# Substitutions in a minibinder against an ArsR family regulator

The target is an ArsR family transcriptional regulator from Bacillota.

Target sequence: MGNSEEKLDYYFKVLSNRIRRNILLLLEEESLCAGDIIKHFDLTGATISYHLKVLTKSKILVRKKQGLTVYYSLNQPEWEYIKNWFKCG

Starting binder: MSEEEVEEAVEGLIKAIKEGNKKAFVEALEKLAKLNEEASEEVKEALKYFKKYAKEKLPGKASGPAKFMVRGLLNFDPDQPKDMVEVFKLLMRR

Structure prediction before any mutation:
Amino acid sequence: MGNSEEKLDYYFKVLSNRIRRNILLLLEEESLCAGDIIKHFDLTGATISYHLKVLTKSKILVRKKQGLTVYYSLNQPEWEYIKNWFKCG
Amino acid sequence: MSEEEVEEAVEGLIKAIKEGNKKAFVEALEKLAKLNEEASEEVKEALKYFKKYAKEKLPGKASGPAKFMVRGLLNFDPDQPKDMVEVFKLLMRR
């Protein structure tokens, strides 16, 4: 926790993008593959894939293979950890 | 008229940060986002000034909700106050 301000800045930068926030809201209650996520936006698949990569690298999302398909979901422990900074401070 | 309302909303942000009052903070941001529809230049200038003020005058050792609020304000685009409102609402969801 020695650089908690840098970590907060990082998360605010990740969450500052409207598309990434909308992806998170979409995944709040379910897992979806990239194809299903793309269908909710009027954007290219490449653009959505970029945002999924940013969210996965930040550990806010996780990728899981289920058969031949990769699904995205919220990393609930990490997401709750982020929200707890706001609650606990 | 609208300048006075913008000033009041910024004063609300400052008070909320000092008190650690998350609800009041979001309410003040919502007021600024709404005012931005009619007085975008005034809101933009007020948020630029407040962002500079927060960097220079608010304590760097703020903790808990106040620290979170200050870091959020320092990282938002003053031309897009709705993004900040939406980020804080997202973090407050159950």
């Amino acid at each position: 926790m020695g650089n908690s301000e840098e970590k907060l800045d990082y998360y605010f930068k990740v969450l500052s993008n409207r598309i990434r926030r909308n992806i998170l809201l979409l995944l709040e209650e379910e897992s979806l593959c990239a194809g299903d996520i793309i269908k909710h936006f009027d954007l290219t698949g490449a653009t959505i894939s970029y945002h999924l990569k940013v969210l996965t690298k930040s550990k806010i999302l996780v990728r899981k293979k289920q058969g031949l398909t990769v699904y995205y979901s919220l990393n609930q422990p990490e997401w709750e950890y982020i929200k707890n900074w706001f609650k606990c401070g | 008229m609208s300048e006075e309302e913008v000033e009041e909303a910024v004063e609300g942000l400052i008070k909320a940060i000092k008190e650690g009052n998350k609800k009041a903070f979001v309410e003040a941001l919502e007021k600024l986002a709404k005012l931005n529809e009619e007085a975008s230049e005034e809101v933009k200038e007020a948020l630029k000034y407040f962002k500079k003020y927060a960097k220079e005058k608010l304590p760097g050792k703020a903790s808990g909700p106040a620290k979170f609020m200050v870091r959020g304000l320092l990282n938002f685009d003053p031309d897009q106050p709705k993004d900040m409102v939406e980020v804080f609402k997202l973090l407050m969801r159950r």

Every structure described here, and every gain or loss in affinity, is a computational estimate rather than a measurement.

## K22S

Predicted affinity for the K22S variant goes up. In the binder's second helix, K22 simply rests against target F86. Serine keeps that contact and adds a hydrogen bond to the F86 backbone. Binder V26 and P65 also reach F86, and M92 reaches target K87, although binder E86 loses its salt bridge to target R21. The shorter side chain probably lets this end of the interface settle closer. K22S becomes the current lead, and the next variants are built on it.

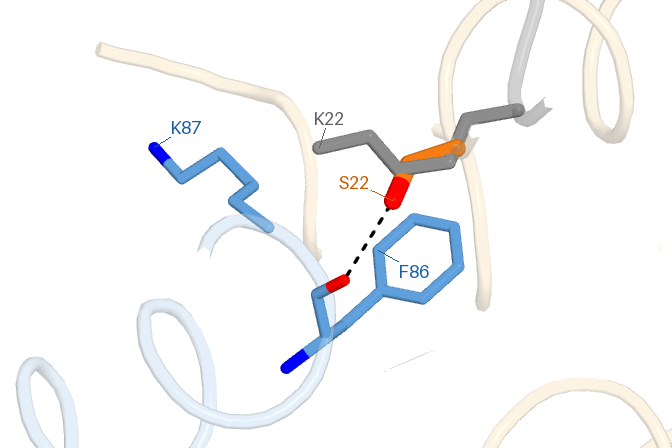
K22S beside target F86 and K87, with the old side chain in gray, the new one in orange and target residues in blue. Here and below, any dashes link polar atoms that lie close in one sampled model; the description keeps to bonds found in a majority of the models.

## M84R

The M84R variant's predicted affinity falls sharply, and the model no longer places the binder reliably. M84, in the binder's fifth helix, has no consistent contact with the target in the current lead, so lost contacts don't explain this. Possibly a long, charged arginine fits poorly where methionine supports the helix. M84 stays.

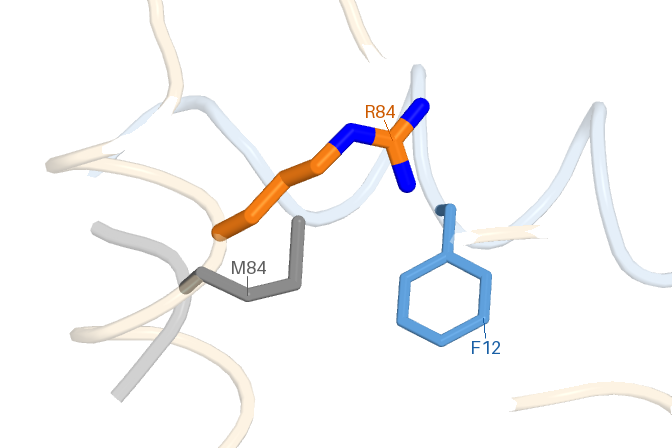
M84R, shown with target F12.

## R71Y

When you put R71Y into the binder, predicted affinity falls. From the fourth helix, R71 lies along target E5, L8 and F12 and forms a salt bridge with D9. Tyrosine touches L8 and D9, but gives up E5, F12 and the charge pairing. An aromatic ring seems a poor replacement for a flexible chain with a positive tip on this partly acidic surface, and the lead keeps arginine.

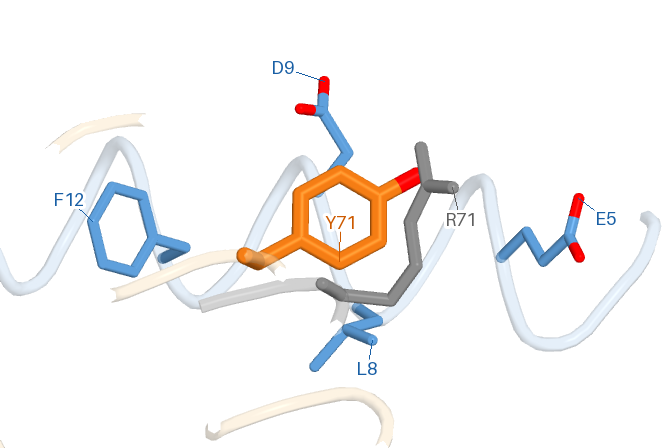
R71Y among target E5, L8, D9 and F12.

## L91Q

With L91Q, the modelled interaction is badly undermined. L91, in the binder's fifth helix, nestles against target W79, K83 and F86, whereas the glutamine variant has no dependable bound arrangement. The likely problem is a polar amide in a spot lined by aromatic rings, where it would shed water without finding good hydrogen-bond partners. The substitution is dropped.

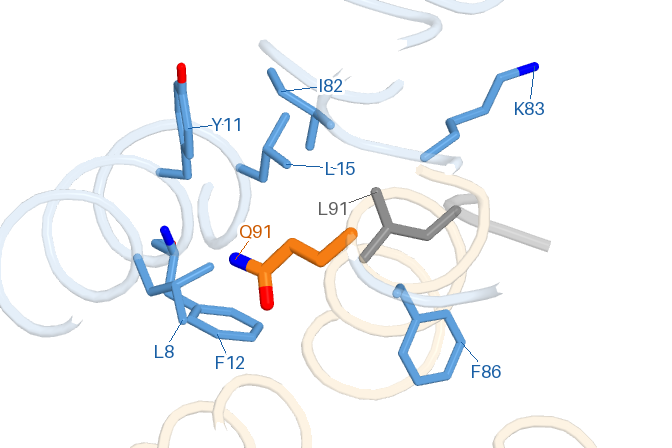
L91Q laid onto the earlier design's pose, with target L8, Y11, F12, L15, I82, K83 and F86.

## V87Y

Predicted affinity for the V87Y variant goes far down. Binder V87, one helical turn before L91, fits against target F12, L15 and R21. With tyrosine, it is unclear how the complex would assemble. My reading is that a space suited to compact valine cannot take a large ring without pushing the helices apart. V87 remains.

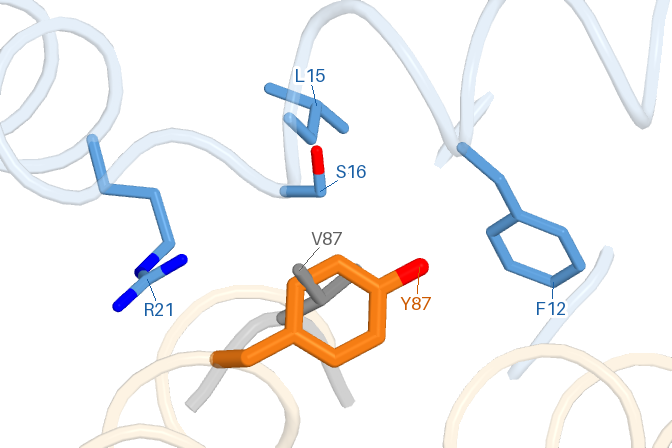
V87Y with target F12, L15, S16 and R21.

## N75D

The N75D variant's expected affinity drops steeply. N75, in the binder's fourth helix, hydrogen-bonds to target D9 and touches F12. Aspartate has almost the same shape, but it cannot donate that hydrogen bond and puts a negative charge next to D9. Binder R71 also loses contact with target E5 and L8. Repulsion is the likely cause, and the lead is unchanged.

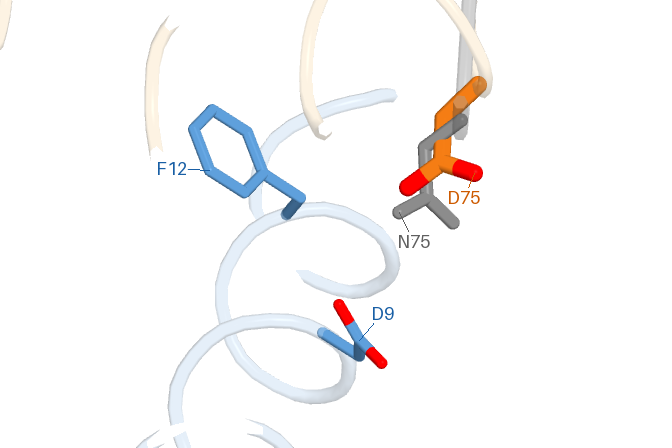
N75D next to target D9 and F12.

## E86H

Put E86H into the binder and predicted affinity falls a long way, leaving no trustworthy model of the complex. Binder E86 sits in the fifth helix against target R21. Their salt bridge is already absent in the current lead, so its loss can't be the explanation. Still, a negative side chain may suit the neighborhood of an arginine better than a mostly neutral ring does. E86 is kept.

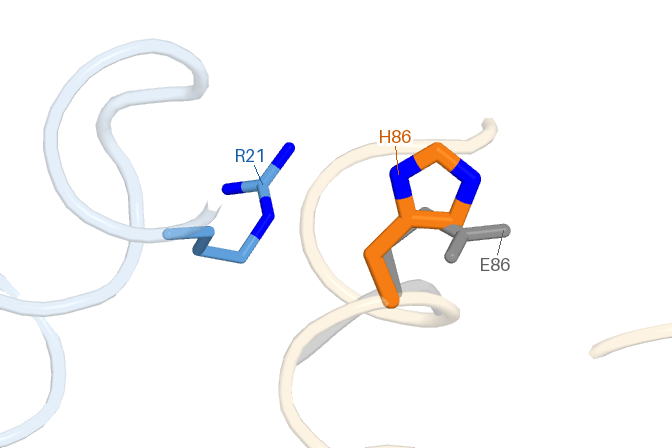
E86H laid onto the earlier design's pose, beside target R21.

## R71D

R71D severely weakens the computed interaction. Binder R71's salt bridge to target D9 gives way to a close approach between like charges, and its contacts with E5, L8 and F12 disappear. Binder K67 also loses its hydrogen bond to target S4 and its contact with L8. Reversing the charge costs more than tyrosine does, plausibly because it adds repulsion to the lost attraction. This variant is discarded.

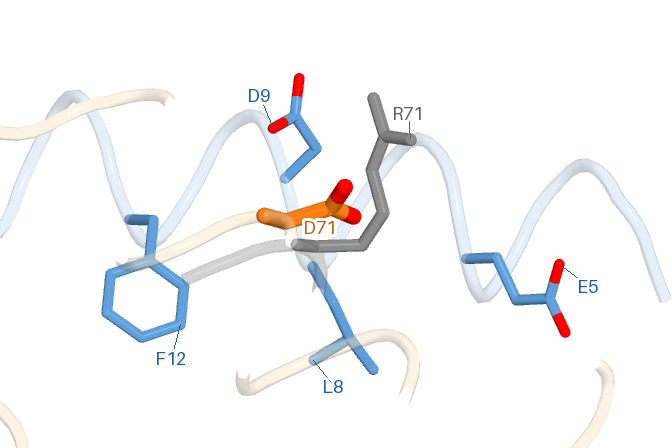
R71D with target E5, L8, D9 and F12.

## L91K

Predicted affinity for the L91K variant is much lower. Binder L91's contacts with target W79, K83 and F86 give way to a complex with no well-defined geometry. Lysine has a hydrocarbon stem, but its charged end is presumably costly to bury, particularly near target K83. As with glutamine, the lead holds on to leucine.

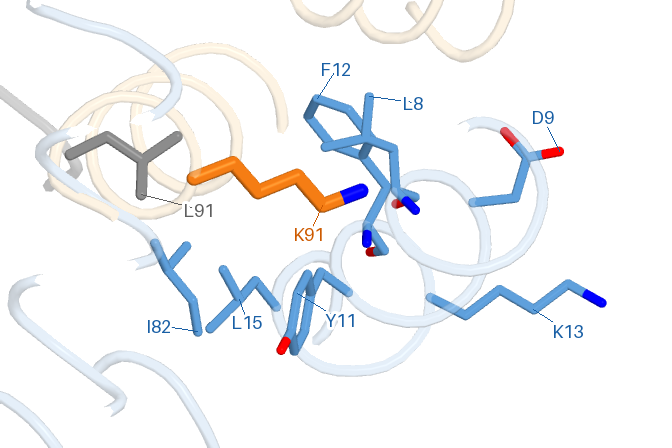
L91K laid onto the earlier design's pose, with target L8, D9, Y11, F12, K13, L15 and I82.

## R71N

The R71N variant's modelled affinity decreases, though less than with aspartate. Asparagine at this binder position still touches target L8 and F12, but loses E5 and the salt bridge to D9. Both neutral replacements hurt and the negative one hurts more, which suggests that positive charge is an important part of what R71 supplies. It stays in place.

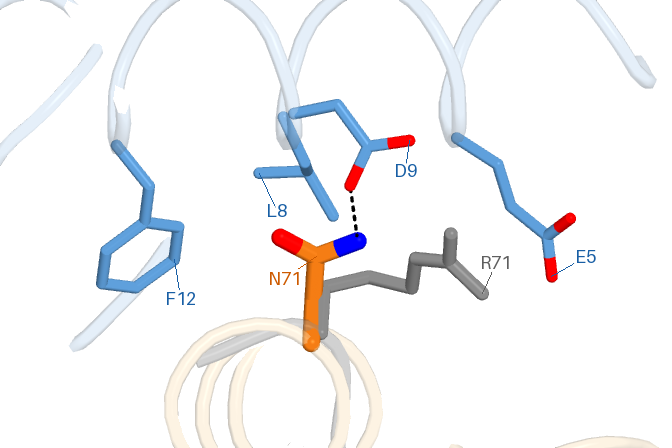
R71N alongside target E5, L8, D9 and F12.

## L91N

When L91N goes into the binder, predicted affinity plunges. Asparagine is close to leucine in size, yet no convincing bound structure emerges to replace the fit against target W79, K83 and F86. Taken with glutamine and lysine, this points to polarity more than length as the problem. L91 is retained.

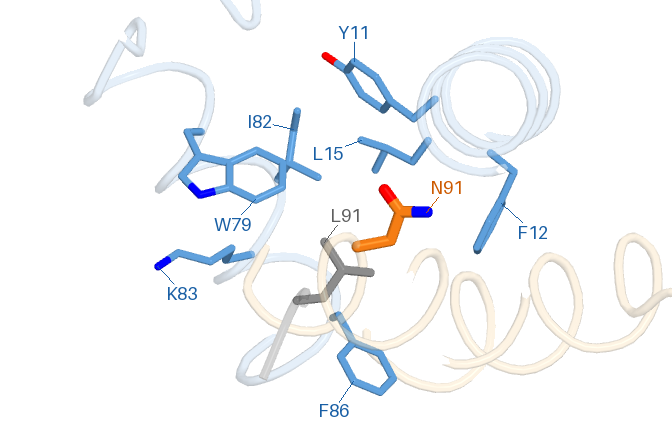
L91N laid onto the earlier design's pose, with target Y11, F12, L15, W79, I82, K83 and F86.

## F68M

With F68M, the predicted interaction is reinforced. F68, in the binder's fourth helix, sits among target L8, F12, I82, W85 and F86. Methionine keeps all of these except I82. Nearby, binder K67 gains contact with target W85 and R71 gains a salt bridge to E5, while M92 loses target K87. A flexible hydrophobic chain may adapt to this aromatic patch better than a rigid ring, letting its neighbors seat more closely. K22S+F68M is now the current lead.

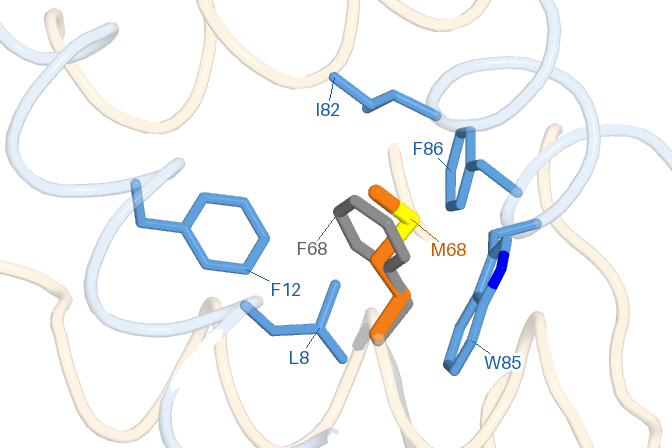
F68M surrounded by target L8, F12, I82, W85 and F86.

## K67L

Predicted affinity for the K67L variant goes down markedly. K67, in the binder's fourth helix, hydrogen-bonds to target S4 while lying against L8 and W85. Leucine keeps only L8. Elsewhere, binder F76 picks up target F12 and S16 and M84 loses F12, suggesting a shifted fit. The site appears to need lysine's reach and polar tip, so K67 stays.

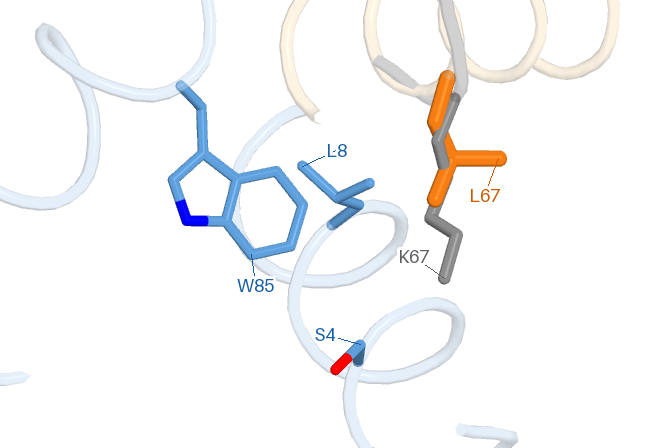
K67L with target S4, L8 and W85.

## F25I

The F25I variant's computed affinity decreases greatly. F25, in the binder's second helix, touches target F86, and isoleucine makes no lasting contact with the target. Binder S22 also stops resting against F86, and K67 loses target S4 and L8. The ring probably both reaches F86 and helps position the binder's helices, which a shorter, branched side chain may not manage. The lead keeps F25.

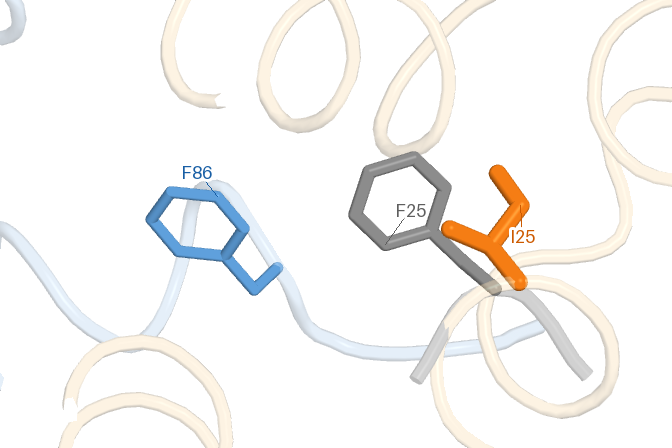
F25I near target F86.

## D77G

When you introduce D77G, expected affinity falls drastically and the binder's placement becomes uncertain. D77 lies in the loop between the binder's fourth and fifth helices and has no persistent target contact, so the interface offers no direct explanation. Glycine may loosen a loop that keeps those binding helices aligned. It is not carried forward.

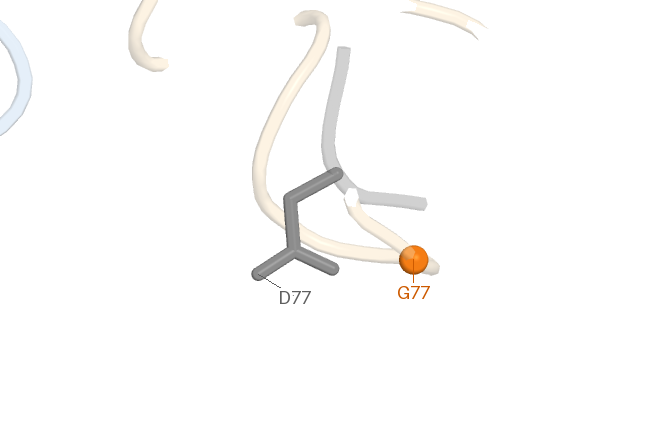
D77G, with no target residue close enough to be drawn.

## L90I

L90I weakens the modelled interaction. Leucine and isoleucine at this position in the binder's fifth helix both touch target R21, L25 and W79, and the only contact lost is a distant one, between binder K67 and target W85. That leaves the result largely unexplained. Isoleucine branches nearer the backbone and is less favorable in helices, which might disturb the fit. L90 remains.

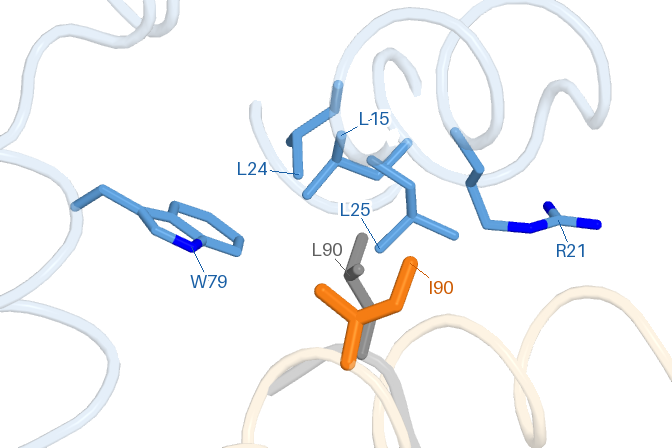
L90I among target L15, R21, L24, L25 and W79.

## E86A

Predicted affinity for the E86A variant goes down sharply. Binder E86 leans on target R21, whereas alanine has no stable target contact. Binder V87 picks up R21, but K67 loses target W85 and R71 loses its salt bridge to E5. Since both histidine and alanine do poorly here, glutamate's length and charge probably matter together. The lead is unchanged.

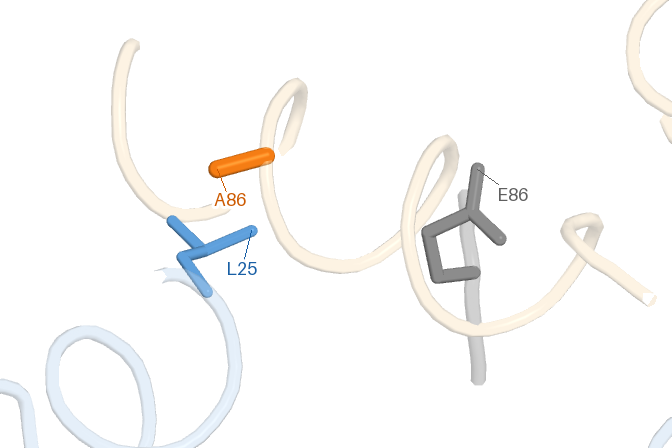
E86A with target L25, showing the old binder laid onto the new pose.

## F25V

The F25V variant's predicted affinity is far lower. Like isoleucine, valine loses binder F25's contact with target F86, and binder S22 and V26 come away from that ring too. K67 trades its hydrogen bond to target S4 for a salt bridge to E5, and L91 gains target F12, but these evidently don't compensate. Hydrophobicity alone seems insufficient without phenylalanine's size and shape, so F25 is kept.

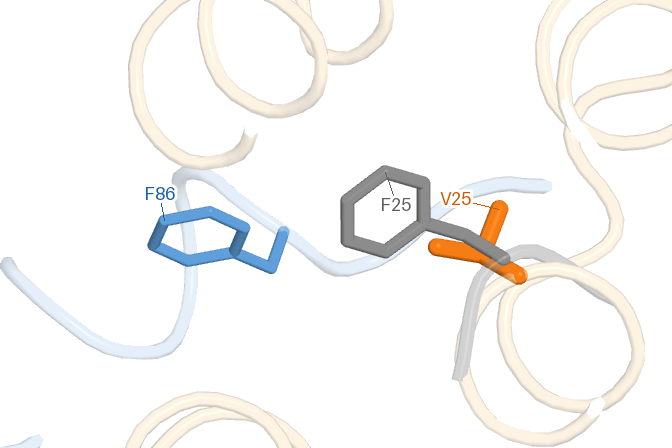
F25V near target F86.

## The resulting design

The best design overall is K22S+F68M. It is predicted to bind far better than the starting binder, and its interface is modelled with confidence.

Final binder: MSEEEVEEAVEGLIKAIKEGNSKAFVEALEKLAKLNEEASEEVKEALKYFKKYAKEKLPGKASGPAKMMVRGLLNFDPDQPKDMVEVFKLLMRR

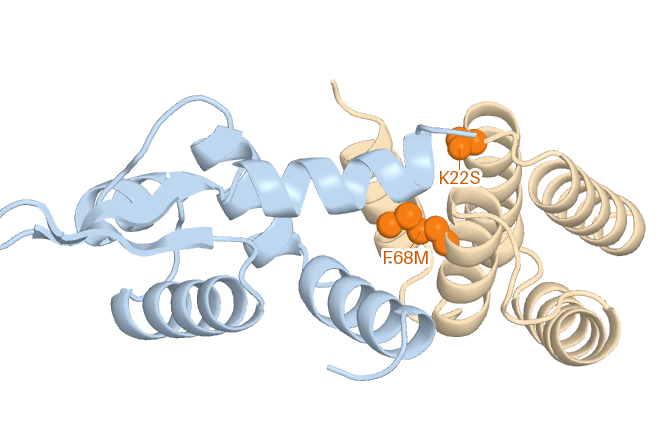
The whole final complex, with the target in pale blue, the binder in pale orange and the side chains that differ from the start as orange spheres.

## What this target wants from a binder

The predictions favor a close hydrophobic fit over target L8, F12, L15, W79, W85 and F86. On the binder, that means flexible methionine at 68, compact valine at 87, leucines at 90 and 91, and phenylalanine at 25. A small serine at 22 suits the edge of this patch, where it can hydrogen-bond to the backbone of target F86.

Around that core, they favor matched polar partners. Binder K67 reaches target S4, R71 pairs with the acidic E5 and D9, and N75 donates a hydrogen bond to D9. Target R21 is flanked by binder D83, which forms a salt bridge but is untested by substitution, and E86, where glutamate beats both alternatives tried.

On the binder side, the models argue against negative charge at 71 or 75, polar residues at 91, a bulky ring at 87, smaller branched residues at 25, leucine at 67 and isoleucine at 90. They also favor keeping M84 and D77, since a position with little or no target contact is not necessarily free to change.